A minibinder against a decapod MGAT4 C-terminal domain-containing protein

The starting design is a three-helix minibinder of 76 residues that lays its third helix across an MGAT4 A/B/C C-terminal domain-containing protein from Decapoda. All structures and binding outcomes described here are computed predictions, not measurements.

Target sequence: MFSSLVKRRFSHVNPTADVVTTIRQYKAYLAEHAYSSAPGMFWGIPKPGDSFDILFPEPLKLSRVVVLTGAAINKKIRDKLLYGSLEISQKFLKMENPKKASCKSFSPVQEFKNGELDMKHLRQLYPQGIQCLRISVGAKQKSWVAITEVAVFTEEDSAAESAAARVGEEGARGGKKSA

Starting design: MSFSYEKAMEAMREKFEEMEENLSIEEQKEAAKEYIKQYKKEAQELADADEDDSDRFSVLYVALVAVIKYLFRLEQ

The predicted pose of the binder on its target:
């Protein structure tokens, strides 16, 4: 009905990125669903060495990354990523085939705990910016994995108000009412 | 008859819009927590009945994930 992205202030919107995974997809549960603000998830069958990558078109100054896996919908389904880590790359890998864009020199920064990860203070660790994020699968697990949310927060998310405040008068639409 | 991911997502968008129109932020958080409990209970009942209703399960799963994401965003 609505475009759903009427830009409600309490909704976080991830920065633009390509989502690429080697994890075998289950049915129609696309990788992009985990990164999109719309309802949805990625559901897949992981094996050691698989990755789930977020590739930015340019390096971004990130402040925080949250990854949620598993919904634990009932007692018979286990859908968390049990053995994985978040890895960071600051360098795009130049490929002869641009359709296989990737990054190089990934460095692990945090392991998943109980299927979840909340990596804070990325600005201090990566002040020059981050080109790619990787969720890596470290070991075999018997269960599927559901990646339900990948939330990427930039330094600019908190600074978006200052940009709107200074030059927003030109593009301001509403927001002047009674305020 | 058959599961539609798009219809399930649209139903949840409509639900959240109604909540946003009628409830305070704190009431929305509480309602979301109650929906999570309800959907998990319903999914467990399907599993306990040992019925293979994959369409009903898919609707519940999409709904549960949608509410979890919604609650996460309200708490940011």
């Amino acid at each position: 009905m609505f475009s759903s992205l009427v830009k409600r202030r309490f909704s976080h919107v991830n920065p633009t990125a390509d989502v690429v995974t080697t994890i075998r997809q289950y049915k129609a549960y696309l990788a992009e669903h985990a990164y999109s603000s719309a309802p949805g998830m990625f559901w897949g069958i992981p094996k050691p060495g698989d990755s789930f990558d977020i590739l930015f078109p340019e390096p971004l100054k990130l402040s925080r990354v949250v990854v949620l896996t598993g919904a634990a919908i009932n007692k018979k389904i286990r859908d968390k990523l049990l053995y994985g880590s978040l890895e960071i790359s600051q360098k795009f890998l130049k490929m002869e085939n641009p359709k296989k864009a990737s990054c190089k020199s990934f460095s692990p920064v945090q392991e998943f705990k109980n299927g979840e990860l909340d990596m804070k203070h990325l600005r201090q660790l990566y002040p020059q910016g981050i080109q790619c994020l990787r969720i890596s699968v470290g070991a075999k697990q018997k269960s599927w994995v559901a990646i339900t949310e990948v939330a990427v927060f930039t330094e600019e998310d908190s600074a978006a108000e200052s940009a709107a405040a200074r030059v927003g008068e030109e593009g301001a639409r509403g927001g002047k009412k009674s305020a | 008859m058959s599961f539609s991911y798009e219809k399930a997502m649209e139903a949840m968008r409509e639900k959240f819009e109604e909540m946003e129109e009628n409830l305070s932020i704190e009431e929305q958080k509480e309602a979301a927590k109650e929906y999570i409990k309800q959907y998990k209970k319903e999914a467990q009942e399907l599993a306990d009945a040992d019925e293979d209703d994959s369409d009903r399960f898919s609707v519940l799963y999409v709904a549960l994930v949608a509410v979890i994401k919604y609650l996460f965003r309200l708490e940011q």

Along the binder's third helix, Phe57, Tyr61, Val65 and Phe72 meet largely nonpolar surfaces, while Lys69 and Arg73 reach the target's backbone and its Glu149. The first helix lies beside target His33 and Pro39, and the second beside the target loop that carries Ile73 and Ile77. This design is the current lead as the trials begin.

Trial 1 changes the binder's terminal glutamine 76 to asparagine, and the variant ranks far worse. The glutamine hydrogen-bonds to target Arg64, whereas with asparagine the binder cannot be placed reliably. The shorter amide may fall short of its partner.

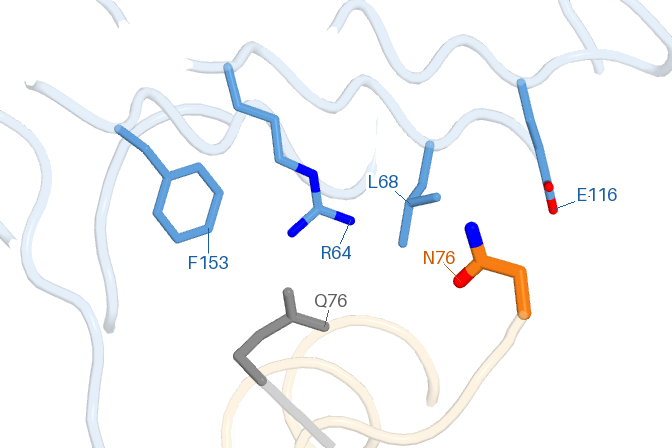
Glutamine 76 (gray) to asparagine (orange), overlaid on the earlier pose, with target Arg64, Leu68, Glu116 and Phe153 in blue. The close-ups each come from a single predicted structure, whose polar contacts are dashed; some don't hold up in repeat predictions, and the text doesn't count them.

In trial 2, aspartate 50 to glycine gives a better predicted binder and becomes the current lead. The aspartate, in the loop before the third helix, only grazes target Lys76, and glycine makes no lasting contact. Nearby, binder Gln44 engages target Ile73 and binder Asp52 settles against target Ile77, suggesting that a more flexible loop lets its neighbours fit better.

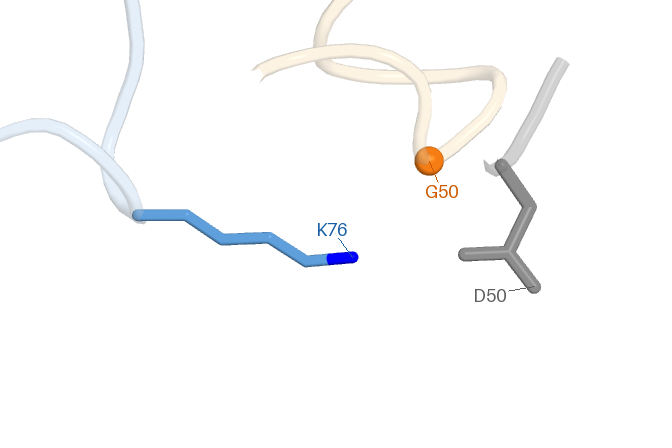
Aspartate 50 to glycine, with target Lys76.

Trial 3 takes valine 59 to glutamate in the third helix. The modelled interface improves greatly, and the replacement is kept. Neither residue steadily touches the target, so the benefit is probably indirect. Binder Lys40 gains contacts with target Ala72 and Ile73, and binder Arg73 a backbone hydrogen bond with target His12, although binder Ile68 leaves target Ala71.

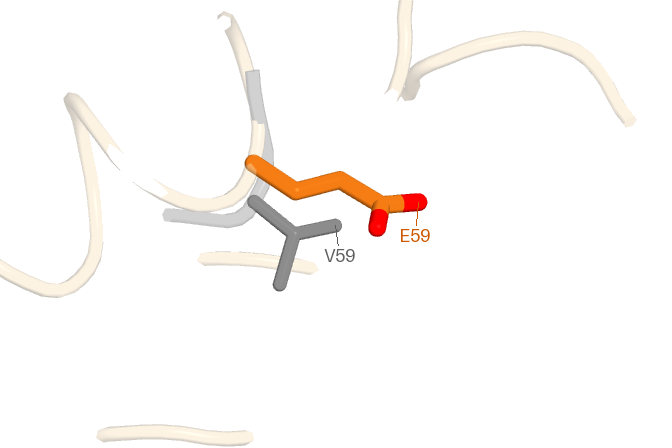
Valine 59 to glutamate, with no target residue near enough to draw.

Leucine 74 to phenylalanine, in trial 4, is expected to make a far weaker binder. The leucine, near the end of the third helix, now only brushes target Phe10, and the variant has no dependable pose. The larger ring may be hard to accommodate, but so slight a contact explains little.

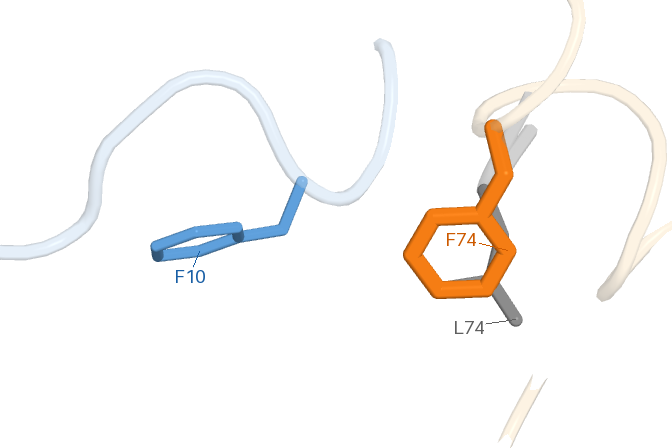
Leucine 74 to phenylalanine, overlaid on the earlier pose, with target Phe10.

Trial 5, alanine 47 to glutamate in the second helix, ranks worse. Alanine rests against target Ile77; glutamate instead hydrogen-bonds to target Asn74 and forms a salt bridge with target Lys76. Meanwhile, binder Lys40 and Gln44 lose contacts along the same target loop, which seems to outweigh the new polar pairings.

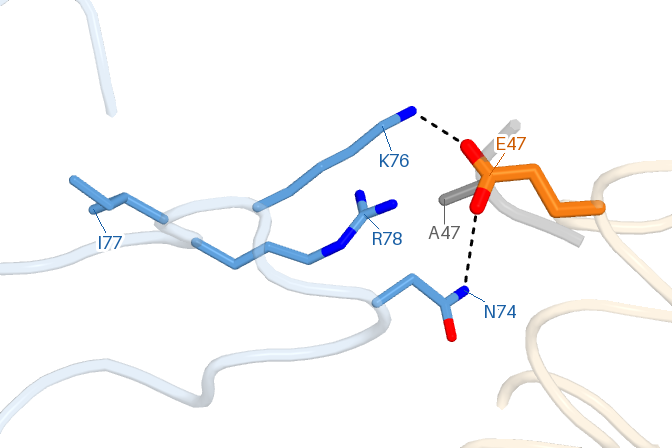
Alanine 47 to glutamate, with target Asn74, Lys76, Ile77 and Arg78.

With phenylalanine 57 to glycine in trial 6, the modelled interface deteriorates. The ring covers target Ile73 and Ile77, while glycine offers them nothing and tends to destabilize helices. The second helix gains some contacts and loses others, apparently without making up for the missing hydrophobic surface.

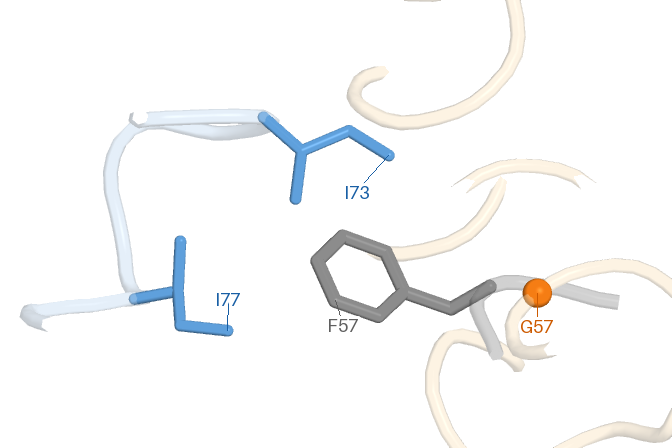
Phenylalanine 57 to glycine, with target Ile73 and Ile77.

Trial 7 changes tyrosine 5 to lysine in the first helix, giving a far poorer predicted binder. The tyrosine nestles among target Ala28, Tyr29, His33 and Gly40, hydrogen-bonding to that histidine and to the backbone of target Met41. With lysine, the binder's placement becomes uncertain. A flexible, charged chain probably cannot stand in for a flat ring tipped with a hydroxyl.

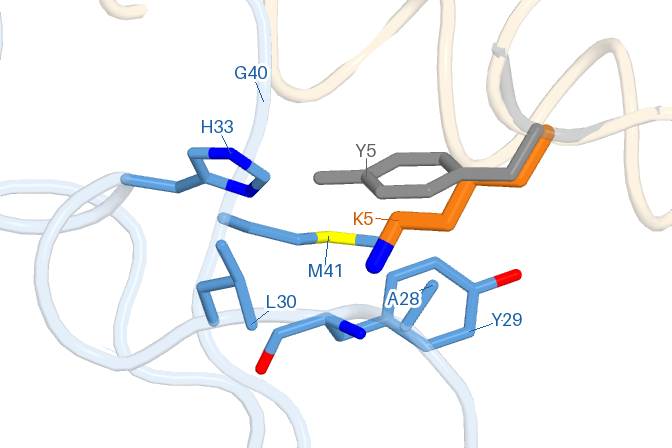
Tyrosine 5 to lysine, overlaid on the earlier pose, with target Ala28, Tyr29, His33, Gly40 and Met41.

In trial 8, aspartate 52 to isoleucine ranks far worse. Both loop residues lie against target Ile77, so that contact does not explain the drop. Farther away, binder Phe16 leaves target Pro39 and binder Arg73 loses backbone hydrogen bonds, while binder Ile68 and Lys69 gain contacts. An altered loop may shift how the whole binder sits.

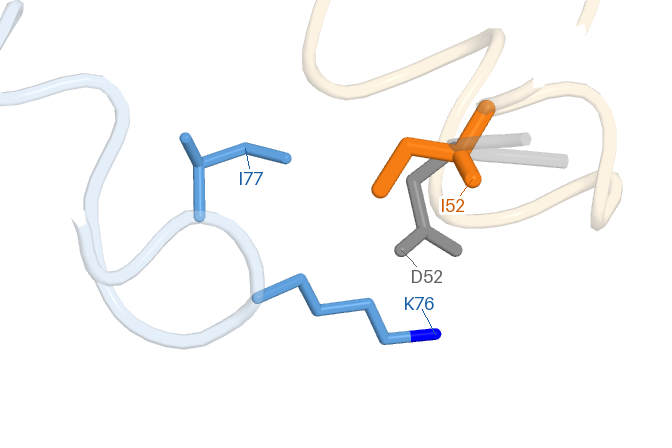
Aspartate 52 to isoleucine, with target Lys76 and Ile77.

Trial 9, leucine 64 to isoleucine in the third helix, yields a poorer predicted binder. Either isomer meets target Ile73, but binder Gln44 loses its hold on that residue, and binder Arg73 its main-chain pairing with target His12. Branching closer to the backbone may suit this helical site less well.

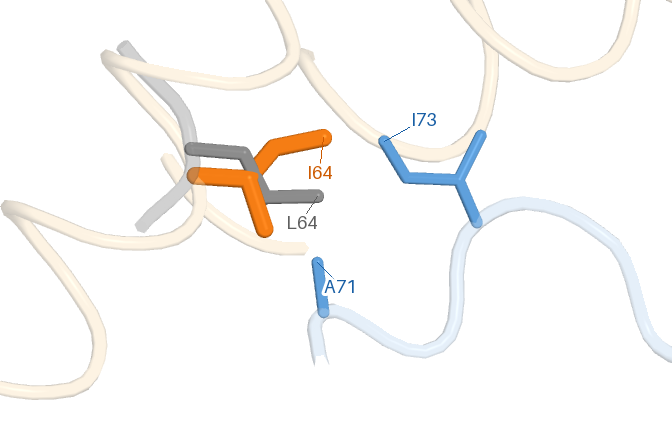
Leucine 64 to isoleucine, with target Ala71 and Ile73.

When trial 10 changes arginine 73 to leucine, the modelled interface deteriorates sharply. The arginine hydrogen-bonds to the target backbone at His12 and Tyr35, leans on target Ser37 and forms a salt bridge with target Glu149. Leucine merely skims this site, presumably lacking the reach and polarity it requires. Binder Lys69 pairs with the glutamate instead, without rescuing the design.

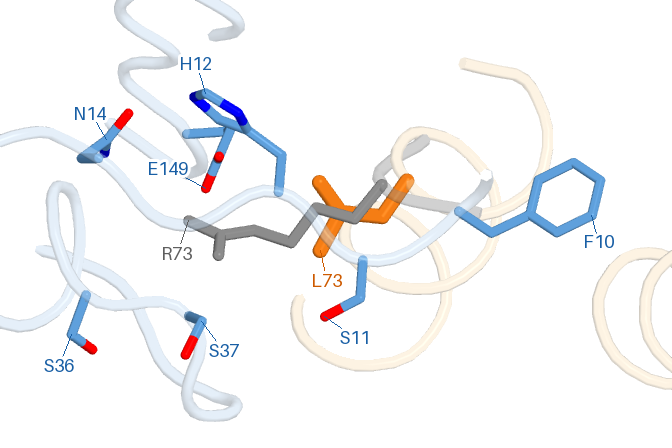
Arginine 73 to leucine, with target Phe10, His12, Ser37 and Glu149.

Valine 62 to methionine, in trial 11, ranks about the same and is not kept. This third-helix position trades faint contact with target Tyr29 and Met41 for faint contact with target Pro39 and Gly40. Neither side chain appears to contribute much.

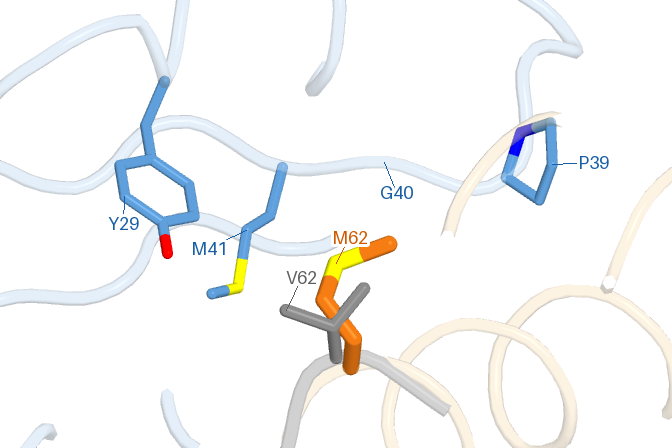
Valine 62 to methionine, with target Tyr29, Pro39, Gly40 and Met41.

Trial 12 takes glutamine 44 to alanine in the second helix; the result is expected to be a stronger binder and becomes the current lead. Glutamine lies against target Ile73 and hydrogen-bonds to its backbone, whereas alanine hardly reaches target Ile73 and Asn74. The contacts do not explain the gain, though alanine's preference for helices may help.

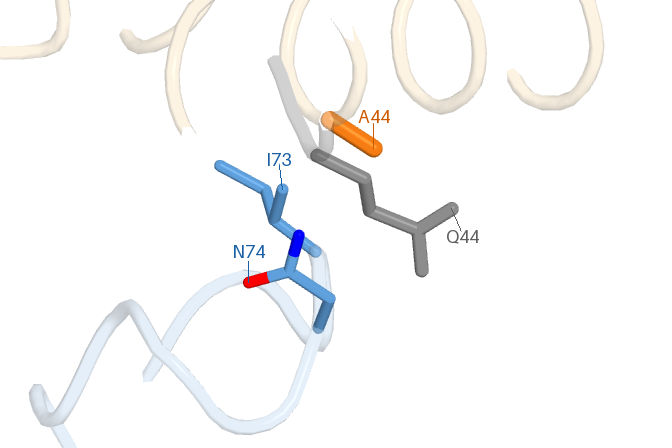
Glutamine 44 to alanine, with target Ile73 and Asn74.

In trial 13, methionine 12 to phenylalanine makes a far poorer predicted binder. Methionine rests on target Pro39, but the ring finds no stable contact. Binder Tyr5, Met9 and Arg13 also lose contacts, suggesting that the rigid side chain unsettles the first helix, which they all share.

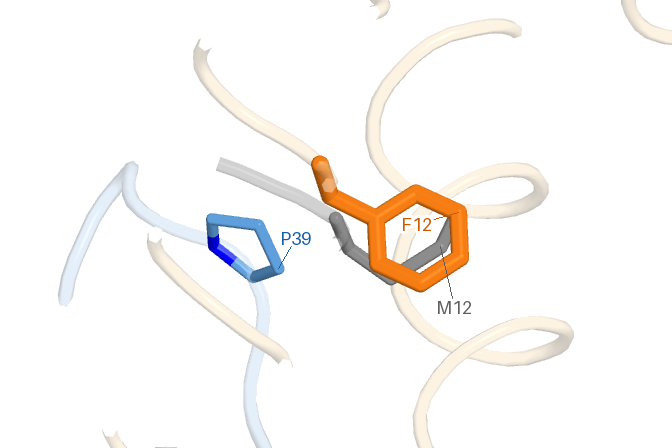
Methionine 12 to phenylalanine, with target Pro39.

Trial 14, valine 65 to threonine, ranks far worse. The two residues are similar in shape, and both sit against target Met41 and Thr148. The likely cost is burying a hydroxyl where a methyl group had been. Binder Arg73 also loses its hydrogen bond to the backbone of target Tyr35.

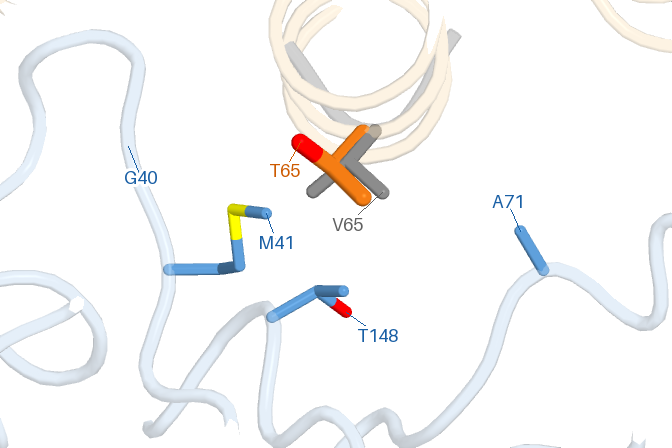
Valine 65 to threonine, with target Gly40, Met41, Ala71 and Thr148.

With isoleucine 68 to glutamine in trial 15, the modelled interface improves, and the replacement is carried forward. The third-helix isoleucine is by now back against target Ala71, and glutamine instead hydrogen-bonds to that residue's backbone. An accessible loop backbone plausibly prefers an amide partner to a hydrocarbon.

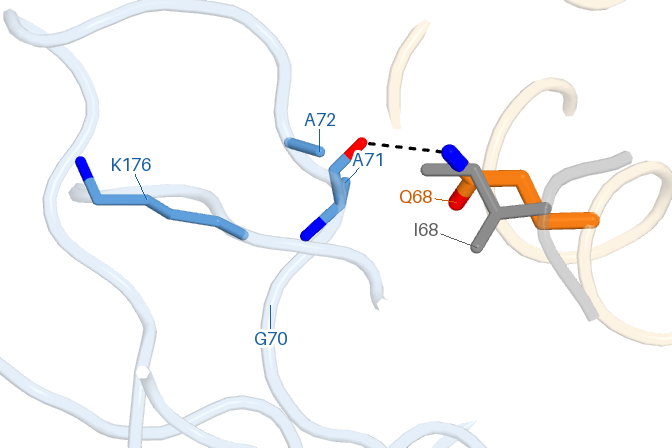
Isoleucine 68 to glutamine, with target Gly70, Ala71, Ala72 and Lys176.

Trial 16 changes glutamine 76 to methionine, which is expected to give a far weaker binder. Methionine keeps the contact with target Phe153 but loses target His12 and the hydrogen bond to target Arg64. Taken with the asparagine result, this suggests that the position needs both glutamine's length and its polar tip.

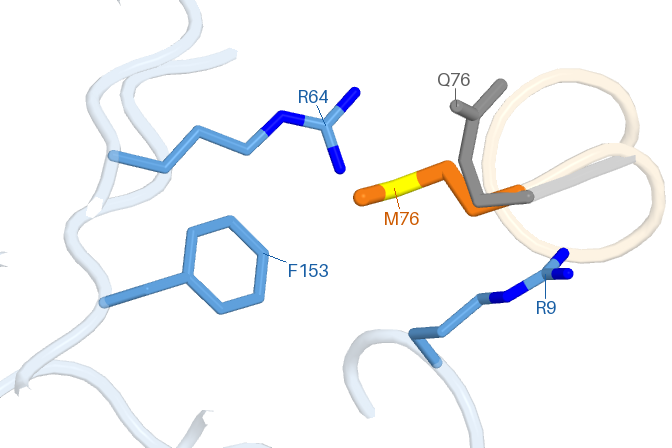
Glutamine 76 to methionine, with the old binder overlaid on the new pose, beside target Arg9, Arg64 and Phe153.

The best design of the series combines aspartate 50 to glycine, valine 59 to glutamate, glutamine 44 to alanine and isoleucine 68 to glutamine. It ranks far better than the start, and its interface is predicted with confidence.

Final design: MSFSYEKAMEAMREKFEEMEENLSIEEQKEAAKEYIKQYKKEAAELADAGEDDSDRFSELYVALVAVQKYLFRLEQ

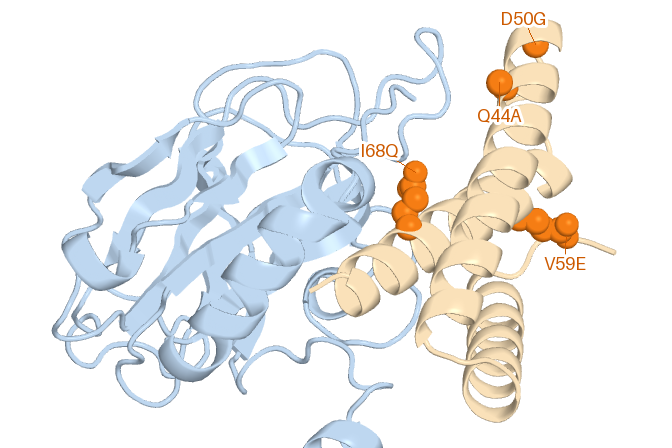
The whole final complex, with the target pale blue, the binder pale orange and the side chains that differ from the start as orange spheres.

Against this target, the predictions favor a third helix with hydrophobic residues at its centre and polar ones near its tip. Binder Phe57 and Leu64 cover target Ile73, and binder Val65 supplies a fully nonpolar surface for target Met41. Binder Gln68, Arg73 and Gln76 offer long polar side chains to the target's backbone, Glu149 and Arg64. Binder Tyr61, Lys69 and Phe72 also make extensive contacts, though no trial tests them. On the first helix, the favored residues are an aromatic Tyr5 and a flexible Met12.

Around the binder's edge, the predictions prefer small residues at 44, 47 and 50, and acidic ones at 52 and 59. They disfavor phenylalanine at 12 or 74, isoleucine at 52 or 64, a hydroxyl at 65, removing the rings at 5 or 57, and sacrificing reach or polarity at 73 or 76.